The target is the PIN family toxin component of a toxin-antitoxin system from Methylococcaceae: MPIAETKRIVVDTSLAISAAILPNSISAKAFSLALKKFQIVASDSTLAELVDVIYRQKFNKYLSDEARLEFLTLYAQSSEIVSVTSVITDCIDPKDNQFLALAIDAGASFILSGDPHLTGMNPYRGVAIVGPKYIVDKFK

The starting design is a 65-residue minibinder: MSSSSRNGYTFDDLEKKLKEIEELIEKAKSAKSKKEKEELLDEIEKSAYMLLLMVINVENQLEKQ

The two are predicted to dock like this:
């Protein structure tokens, strides 16, 4: 059998933050699998949101500034940056449309999210929108 | 420039981001209130982190060549 191409995965911001602040969580296990078995994709807007959120003061008790930079560096090194041109307005939460548009334009197989606004839309135009448990159970 | 079909950030993207930061700094120099200056400094700081991550992405692309 020929080697299958690596599938592409979008990681939403809250999932990435959970992985960063809770290293033994199901979210962290799913993120580790995303790094190892998928090609993570990101856009200018999703990377900018991750920067905005991870440096919020409410996470100071979980992450030093050095740990924040280490996580962001890993994420940027591991991600393919995709130019997004699709305009999508289907999600009730307008901020989440960026993950849908990214998934479509990147040809992603999955969006990894714990957000019911996104997972409630599964499947979206052939993209599976799944929680961390699904990824861990299926791709361990 | 040989990678016409690849995604990722380019050196032109780095230059554009730097120009955006310059514009934010000019706005901060002209701002009349402490609150406005503080909001602009926050934007500048986040943009600087983005520029750093964009540089890291470009480095990763060059290493794959």
């Amino acid at each position: 059998m020929p080697i299958a191409e690596t599938k592409r995965i979008v990681v939403d911001t809250s999932l990435a933050i959970s992985a960063a602040i809770l290293p033994n969580s199901i979210s962290a296990k799913a993120f580790s699998l995303a790094l190892k078995k998928f090609q993570i994709v990101a856009s200018d807007s999703t990377l900018a949101e991750l920067v905005d959120v991870i440096y919020r003061q409410k996470f100071n008790k979980y992450l030093s500034d050095e740990a924040r930079l280490e996580f962001l560096t890993l994420y940027a090194q591991s991600s393919e940056i995709v130019s997004v041109t699709s305009v999508i307005t289907d999600c009730i939460d307008p901020k989440d449309n960026q993950f849908l548009a990214l998934a479509i334009d990147a040809g992603a197989s999955f969006i990894l999210s714990g957000d019911p606004h996104l997972t409630g839309m599964n499947p979206y135009r052939g993209v599976a929108i799944v929680g961390p448990k699904y990824i861990v159970d299926k791709f361990k | 420039m040989s990678s016409s079909s690849r995604n990722g950030y380019t050196f032109d993207d780095l230059e554009k981001k730097l120009k955006e930061i310059e514009e934010l700094i000019e706005k901060a120099k002209s701002a009349k209130s402490k609150k406005e200056k503080e909001e602009l400094l926050d934007e500048i700081e986040k943009s600087a982190y983005m520029l750093l991550l964009m540089v890291i992405n470009v480095e990763n692309q060059l290493e794959k060549q």

The site comprises a helical surface of the target and the adjoining loop from Ser79 to Ser83. The binder's second helix lies across the helical surface. There, Lys46 forms a salt bridge with target Asp52, Tyr49 rests against target Val51 and Tyr55, and Met50 covers target Leu47 and Ala48. Further along, Leu53 meets target Leu47, Leu72 and Ala76, Ile56 meets target Thr73 and Gln77, and Asn60 hydrogen-bonds to the backbone of that glutamine. In the binder's N-terminal loop, Gly8 makes a main-chain hydrogen bond with target Ile81, while Tyr9 leans on the same isoleucine and hydrogen-bonds to target Asp44.

All structures and binding outcomes here come from computation, not experiment. Each mutant is made from, and compared with, the best design so far, called the template.

R6K+E45M is predicted to help binding. Neither original residue holds a steady contact. Lys6 now makes a backbone hydrogen bond with target Ser83, and Met45 lies against target Tyr55, whose ring plausibly suits a nonpolar thioether better than a carboxylate. Either mutation could account for the gain, and both are carried into the new template.

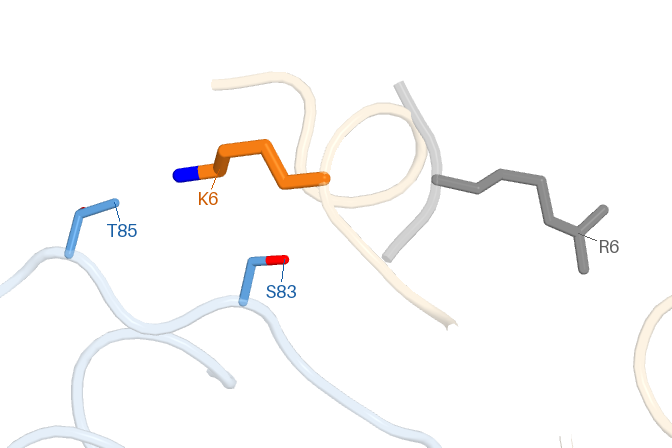
R6K near target Ser83 and Thr85, with the old binder laid onto the new pose, the old side chain gray, the new one orange and target residues blue. In every panel, a dashed line is a polar contact in that particular model; the text goes by what most predictions agree on, which may be fewer bonds.

For L52M+L53F, the computed outcome is a large loss of engagement, and the mutant cannot be placed reliably on the target. In the template, Leu52 only grazes target Leu69, whereas Leu53 sits among target Leu47, Leu72 and Ala76. A phenyl ring may be too bulky for that hollow, although the two mutations are not separated.

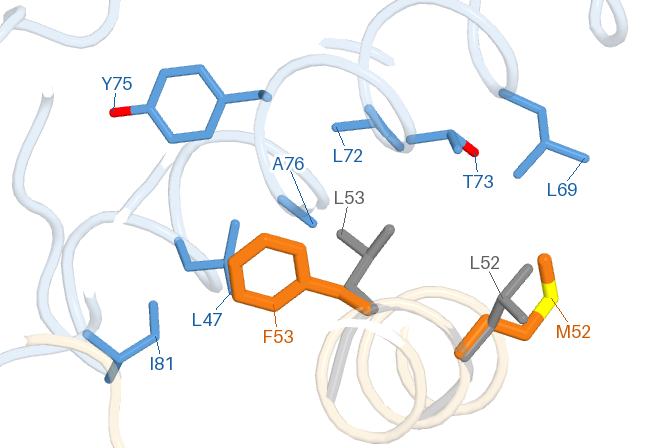
L52M+L53F laid onto the template's pose, with target Leu47, Leu69, Leu72 and Ala76.

The K46M form of the binder is expected to grip the target far less tightly. Methionine keeps a long, flexible chain but lacks the charge that pairs Lys46 with target Asp52, and no dependable binding mode emerges. Because this is a single mutation, it suggests that the salt bridge helps to hold the helix in position.

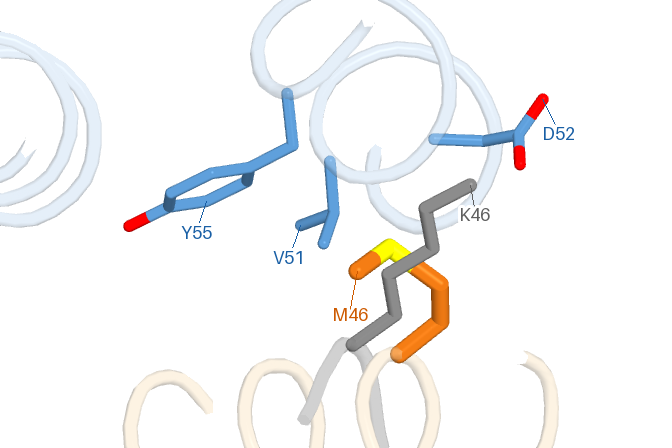
K46M beside target Val51, Asp52 and Tyr55.

The model suggests that Y9N+M50W leaves affinity far lower than before, with the binder's position unresolved. Asparagine lacks the ring and reach with which Tyr9 engages both target Ile81 and Asp44. Tryptophan puts a broad, rigid group where Met50 fits against target Leu47, Ala48 and Val51. Either change could upset the interface.

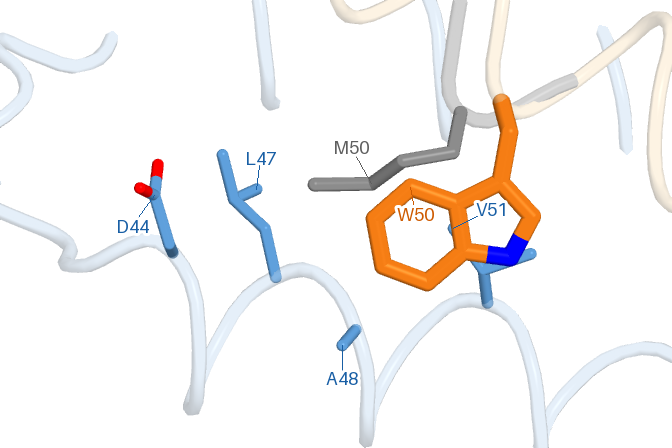
M50W beside target Asp44, Leu47, Ala48 and Val51.

Versus the template, K6L+L53I is predicted to bind worse. Leu6 loses the backbone hydrogen bond to target Ser83, and the neighboring binder Asn7 leaves target Val82. Ile53 still reaches target Leu47, Leu72 and Ala76, but Met50 loses target Ala48 as Tyr9 gains target Leu47. A loosened loop and a shift in packing around the β-branched isoleucine are both possible causes.

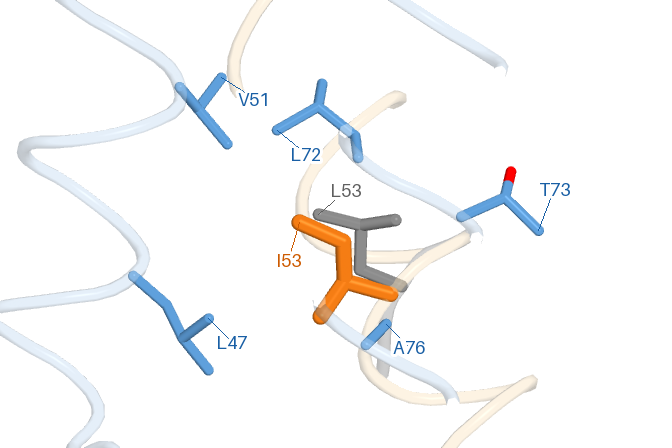
L53I among target Leu47, Leu72 and Ala76.

Y49F seems to hurt binding in the model. Tyr49 of the template contacts target Tyr55 and Leu69, while Phe49 retains only Tyr55. The side chains differ by just a hydroxyl, which may help so large a ring to settle at this position.

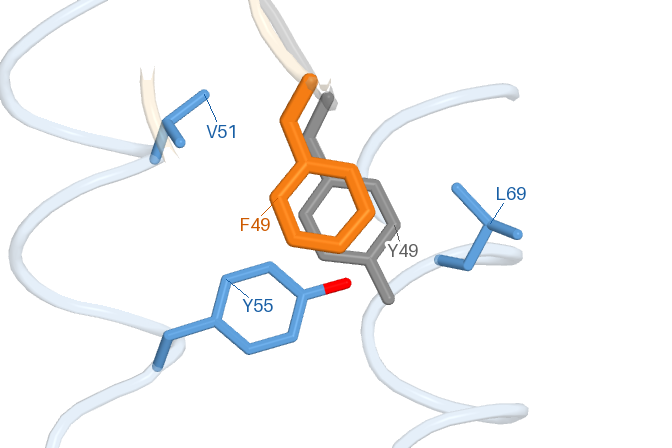
Y49F beside target Val51, Tyr55 and Leu69.

The predicted outcome of Y9E is a large loss of engagement, and no well-defined complex results. The mutation removes the ring that lies on target Ile81 and replaces a hydrogen-bond partner of target Asp44 with a like charge. Lost packing and repulsion probably act together.

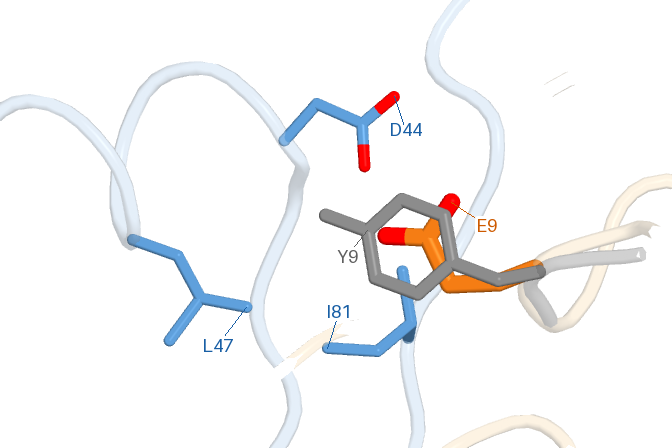
Y9E beside target Asp44, Leu47 and Ile81.

The G8A+K46E form is computed to hold the target far less tightly, and its placement is uncertain. Glu46 would face target Asp52 with a negative charge in place of the salt bridge, consistent with the cost of removing the lysine in K46M. Ala8 might also hinder the main-chain bond to target Ile81, but its share is unknown.

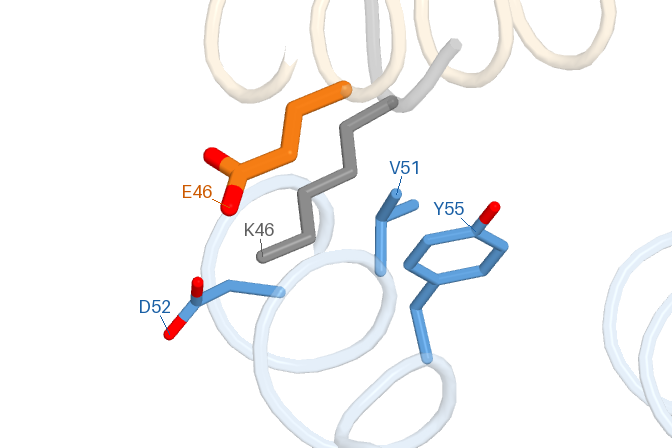
K46E beside target Val51, Asp52 and Tyr55.

Modelling suggests that M50K+L52E lowers affinity. Lys50 forms a salt bridge with target Asp44, hydrogen-bonds to its backbone and stays against target Ala48, but gives up methionine's contacts with target Leu47 and Val51. Glu52, like the leucine before it, only brushes target Leu69. The new polar bonds may not repay the lost nonpolar packing, though the added acid could also contribute.

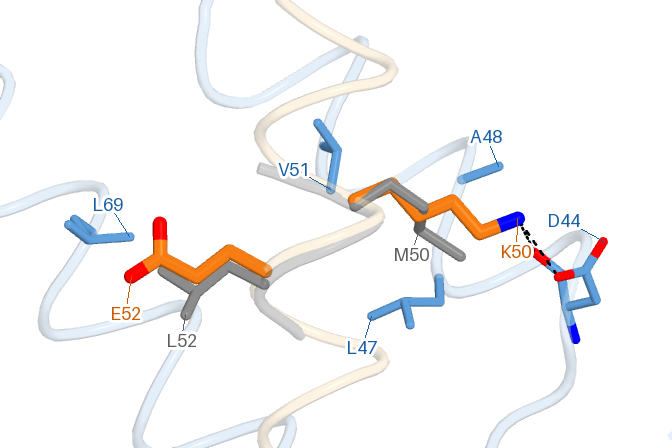
M50K+L52E with target Asp44, Leu47, Ala48, Val51 and Leu69.

Relative to the template, M45R+I56P is predicted to bind far worse, with no trustworthy docked arrangement. Arginine brings a charge to where Met45 meets target Tyr55. Proline replaces the side chain that covers target Thr73, Ala76 and Gln77 and, having no amide hydrogen, tends to break helices. Distortion of the binder helix is a likely explanation, but is not tested alone.

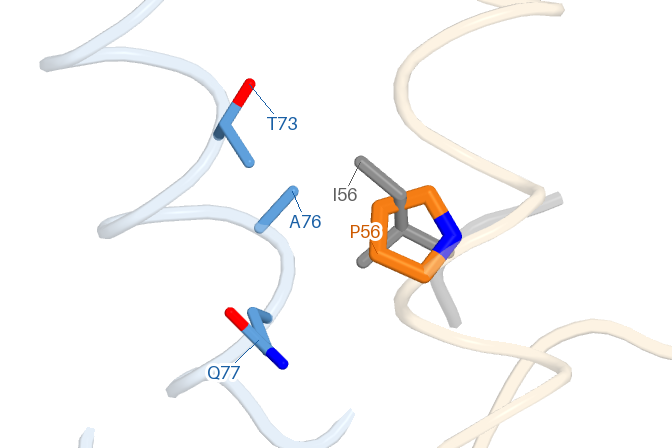
I56P beside target Thr73, Ala76 and Gln77.

Y9D+L52S appears to hurt predicted binding severely, and the binder finds no clear seat. Aspartate is short, lacks a ring to lay on target Ile81 and would bring negative charge near target Asp44, much as in Y9E. Ser52 replaces a residue only marginally in touch with target Leu69, although it could also make the binder helix less stable.

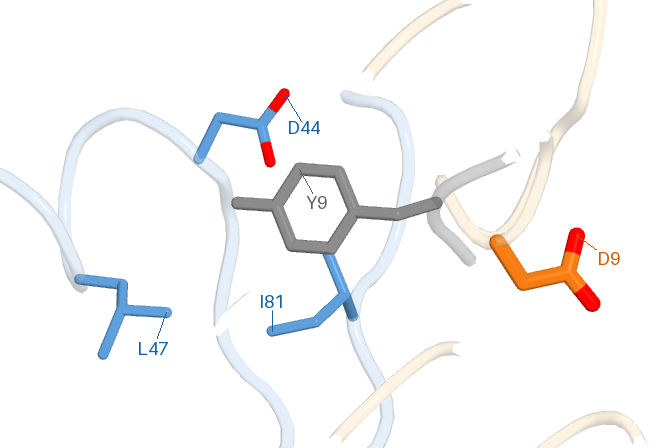
Y9D beside target Asp44, Leu47 and Ile81.

For M50G+L53I, the modelled result is a large loss of engagement, without a credible bound structure. Glycine removes the side chain covering target Leu47, Ala48 and Val51 and favors helices poorly, while Ile53 reshapes the adjacent nonpolar contact. L53I stayed docked when paired with K6L, which points tentatively to M50G as the greater burden.

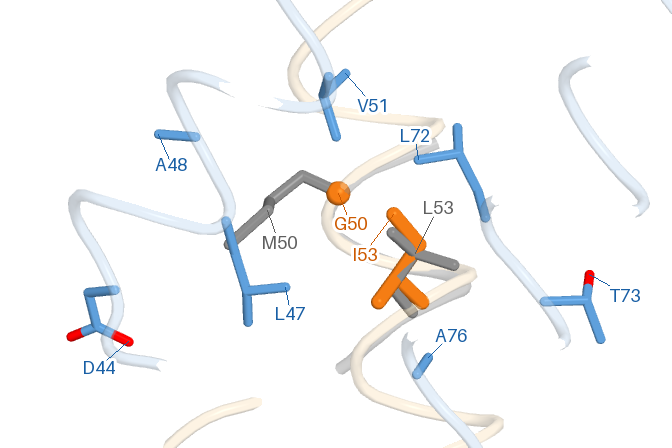
M50G+L53I with target Leu47, Ala48, Val51, Leu72 and Ala76.

The K6T+Y49F form is expected to grip less tightly. Thr6 loses the backbone hydrogen bond to target Ser83 and merely skims target Glu80 and Ile81. Phe49 again keeps target Tyr55 but not Leu69. Since Y49F is unfavorable alone, the effect of the threonine remains unclear.

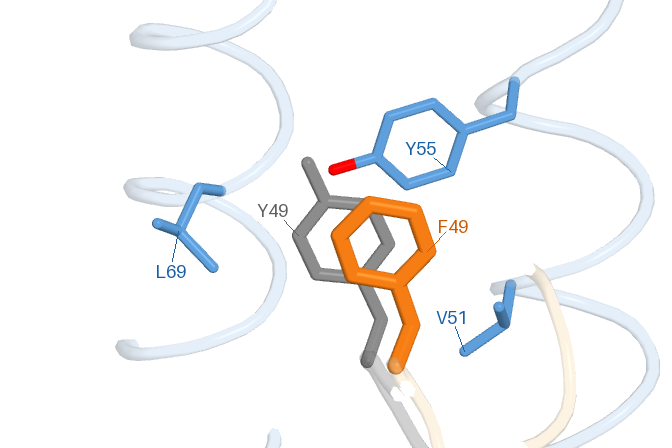
Y49F with target Val51, Tyr55 and Leu69.

The model suggests that N60H leaves affinity lower than before. His60 preserves the hydrogen bond to the backbone of target Gln77 and adds packing against that residue, and binder Asn57 gains a bond to the backbone of target Ala76. In the binder loop, however, Lys6 loses target Ser83 and Asn7 loses target Val82. The larger side chain may shift the binder at the loop's expense.

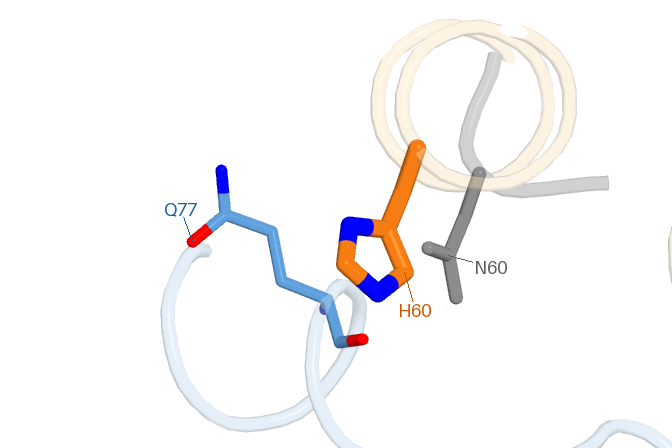
N60H beside target Gln77.

Against the template, N7H+M50F is computed to bind worse. Asn7 hydrogen-bonds to target Glu80 and rests on target Val82, whereas His7 makes only glancing contact with target Ile81 and Val82. The bond from Lys6 to target Ser83 also disappears. Phe50 retains target Leu47 and Ala48 but not Val51. Both loop and helix lose contacts, so neither mutation can be singled out.

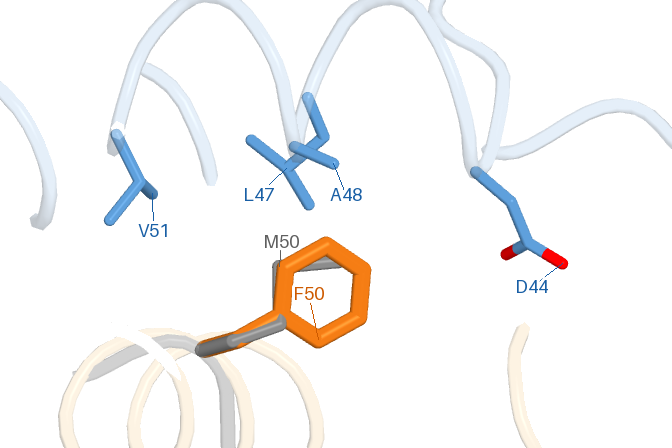
M50F beside target Asp44, Leu47, Ala48 and Val51.

N57Q is predicted to help binding. Gln57 keeps asparagine's contact with target Ile81 and adds hydrogen bonds to the backbone of target Ala76 and Ser79. The extra methylene probably lets the amide reach the main chain where the target's helix gives way to its loop. Although Lys6 loses its bond to target Ser83, this mutant, carrying R6K+E45M+N57Q, becomes the template.

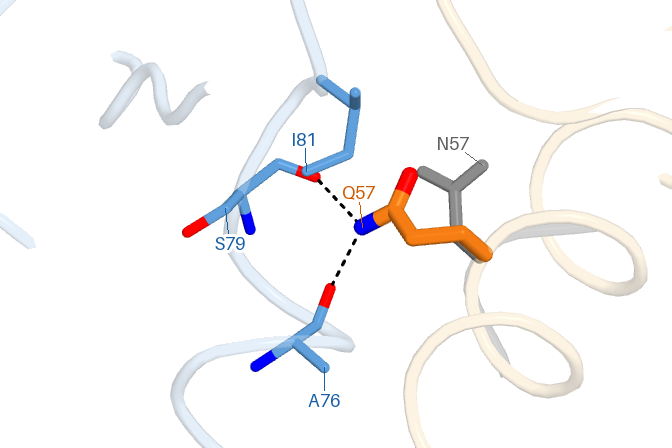
N57Q beside target Ala76, Ser79 and Ile81.

The computed outcome of Y9F+Y49Q is a loss of engagement. Phe9 lies against target Asp44 and Ile81 but has no hydroxyl to bond with the aspartate. Gln49 gives up target Leu69, contacts target Val51, Tyr55 and Leu72, and hydrogen-bonds to that tyrosine. The cost may come from the missing bond at position 9, from a polar amide in largely nonpolar surroundings, or from both.

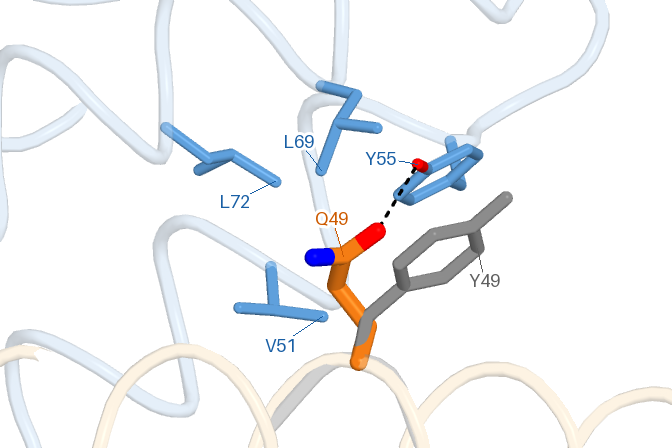
Y49Q among target Val51, Tyr55, Leu69 and Leu72.

The N7H+M50L form is predicted to grip far less tightly. His7 trades asparagine's bond to the backbone of target Ser83 for a hydrogen bond and packing with target Glu80, and keeps target Val82. Leu50 contacts target Val51 as well as Leu47 and Ala48, and Lys6 regains backbone bonding to target Ser83. These contacts do not explain so large a loss.

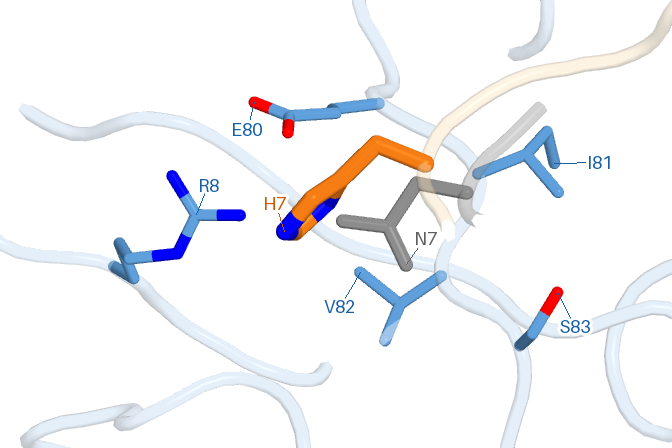
N7H beside target Glu80, Ile81, Val82 and Ser83.

The model suggests that N7Y+Y49V leaves affinity far higher than before. Tyr7 lies across target Glu80 and Val82. Asparagine's bond to target Ser83 is gone, but binder Ser5 and Lys6 both gain backbone hydrogen bonds to that serine. Val49 keeps target Tyr55 and exchanges target Leu69 for Val51. The new ring may steady the binder loop while the compact valine lets the helix sit snugly, but their contributions are not isolated. Both mutations are kept.

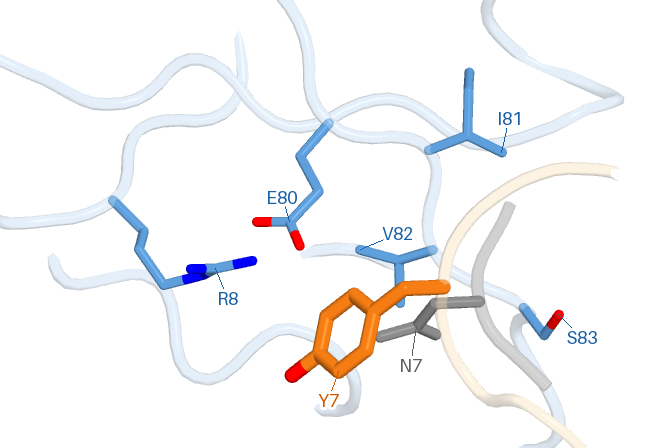
N7Y beside target Glu80, Ile81, Val82 and Ser83.

The best design overall carries R6K+N7Y+E45M+Y49V+N57Q, has a confidently modelled interface and is predicted to bind far better than the starting design: MSSSSKYGYTFDDLEKKLKEIEELIEKAKSAKSKKEKEELLDEIMKSAVMLLLMVIQVENQLEKQ

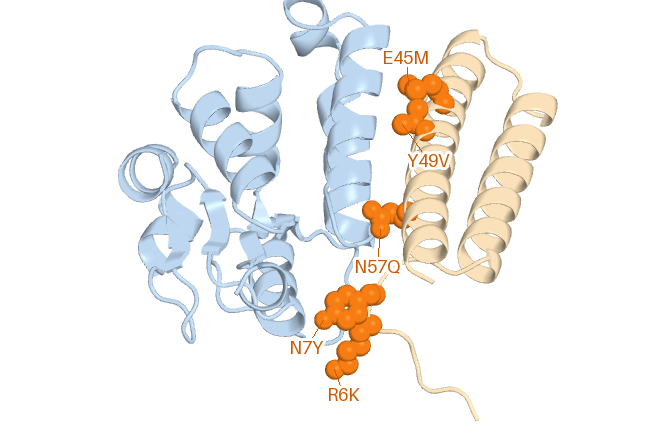
The whole final complex, with the target pale blue, the binder pale orange and the side chains that differ from the start as orange spheres.

The predictions favor a binder that engages the target's helical surface and loop together. On the binder helix, they favor a positive charge at position 46, opposite target Asp52, and a nonpolar stripe of Met50, Leu53 and Ile56 running from target Leu47 and Ala48 to Ala76 and Gln77. Met45 and Val49 cover target Tyr55 in the best design, although each arrives with a second mutation. Amides suit the end of the stripe, where Gln57 bonds to the backbone of target Ala76 and Ser79, and Asn60 to that of target Gln77. In the binder loop, the favored arrangement has backbone bonds from positions 5 and 6 to target Ser83 and from Gly8 to target Ile81, with Tyr7 over target Glu80 and Val82 and Tyr9 spanning target Asp44 and Ile81.

Single mutations argue against removing the charge at binder position 46, and against glutamate at 9, phenylalanine at 49 or histidine at 60. With the lesser certainty of paired mutations, the predictions also disfavor histidine at 7, replacing Met50 or Leu53 even with other nonpolar residues, and putting glycine or proline in the contacting helix.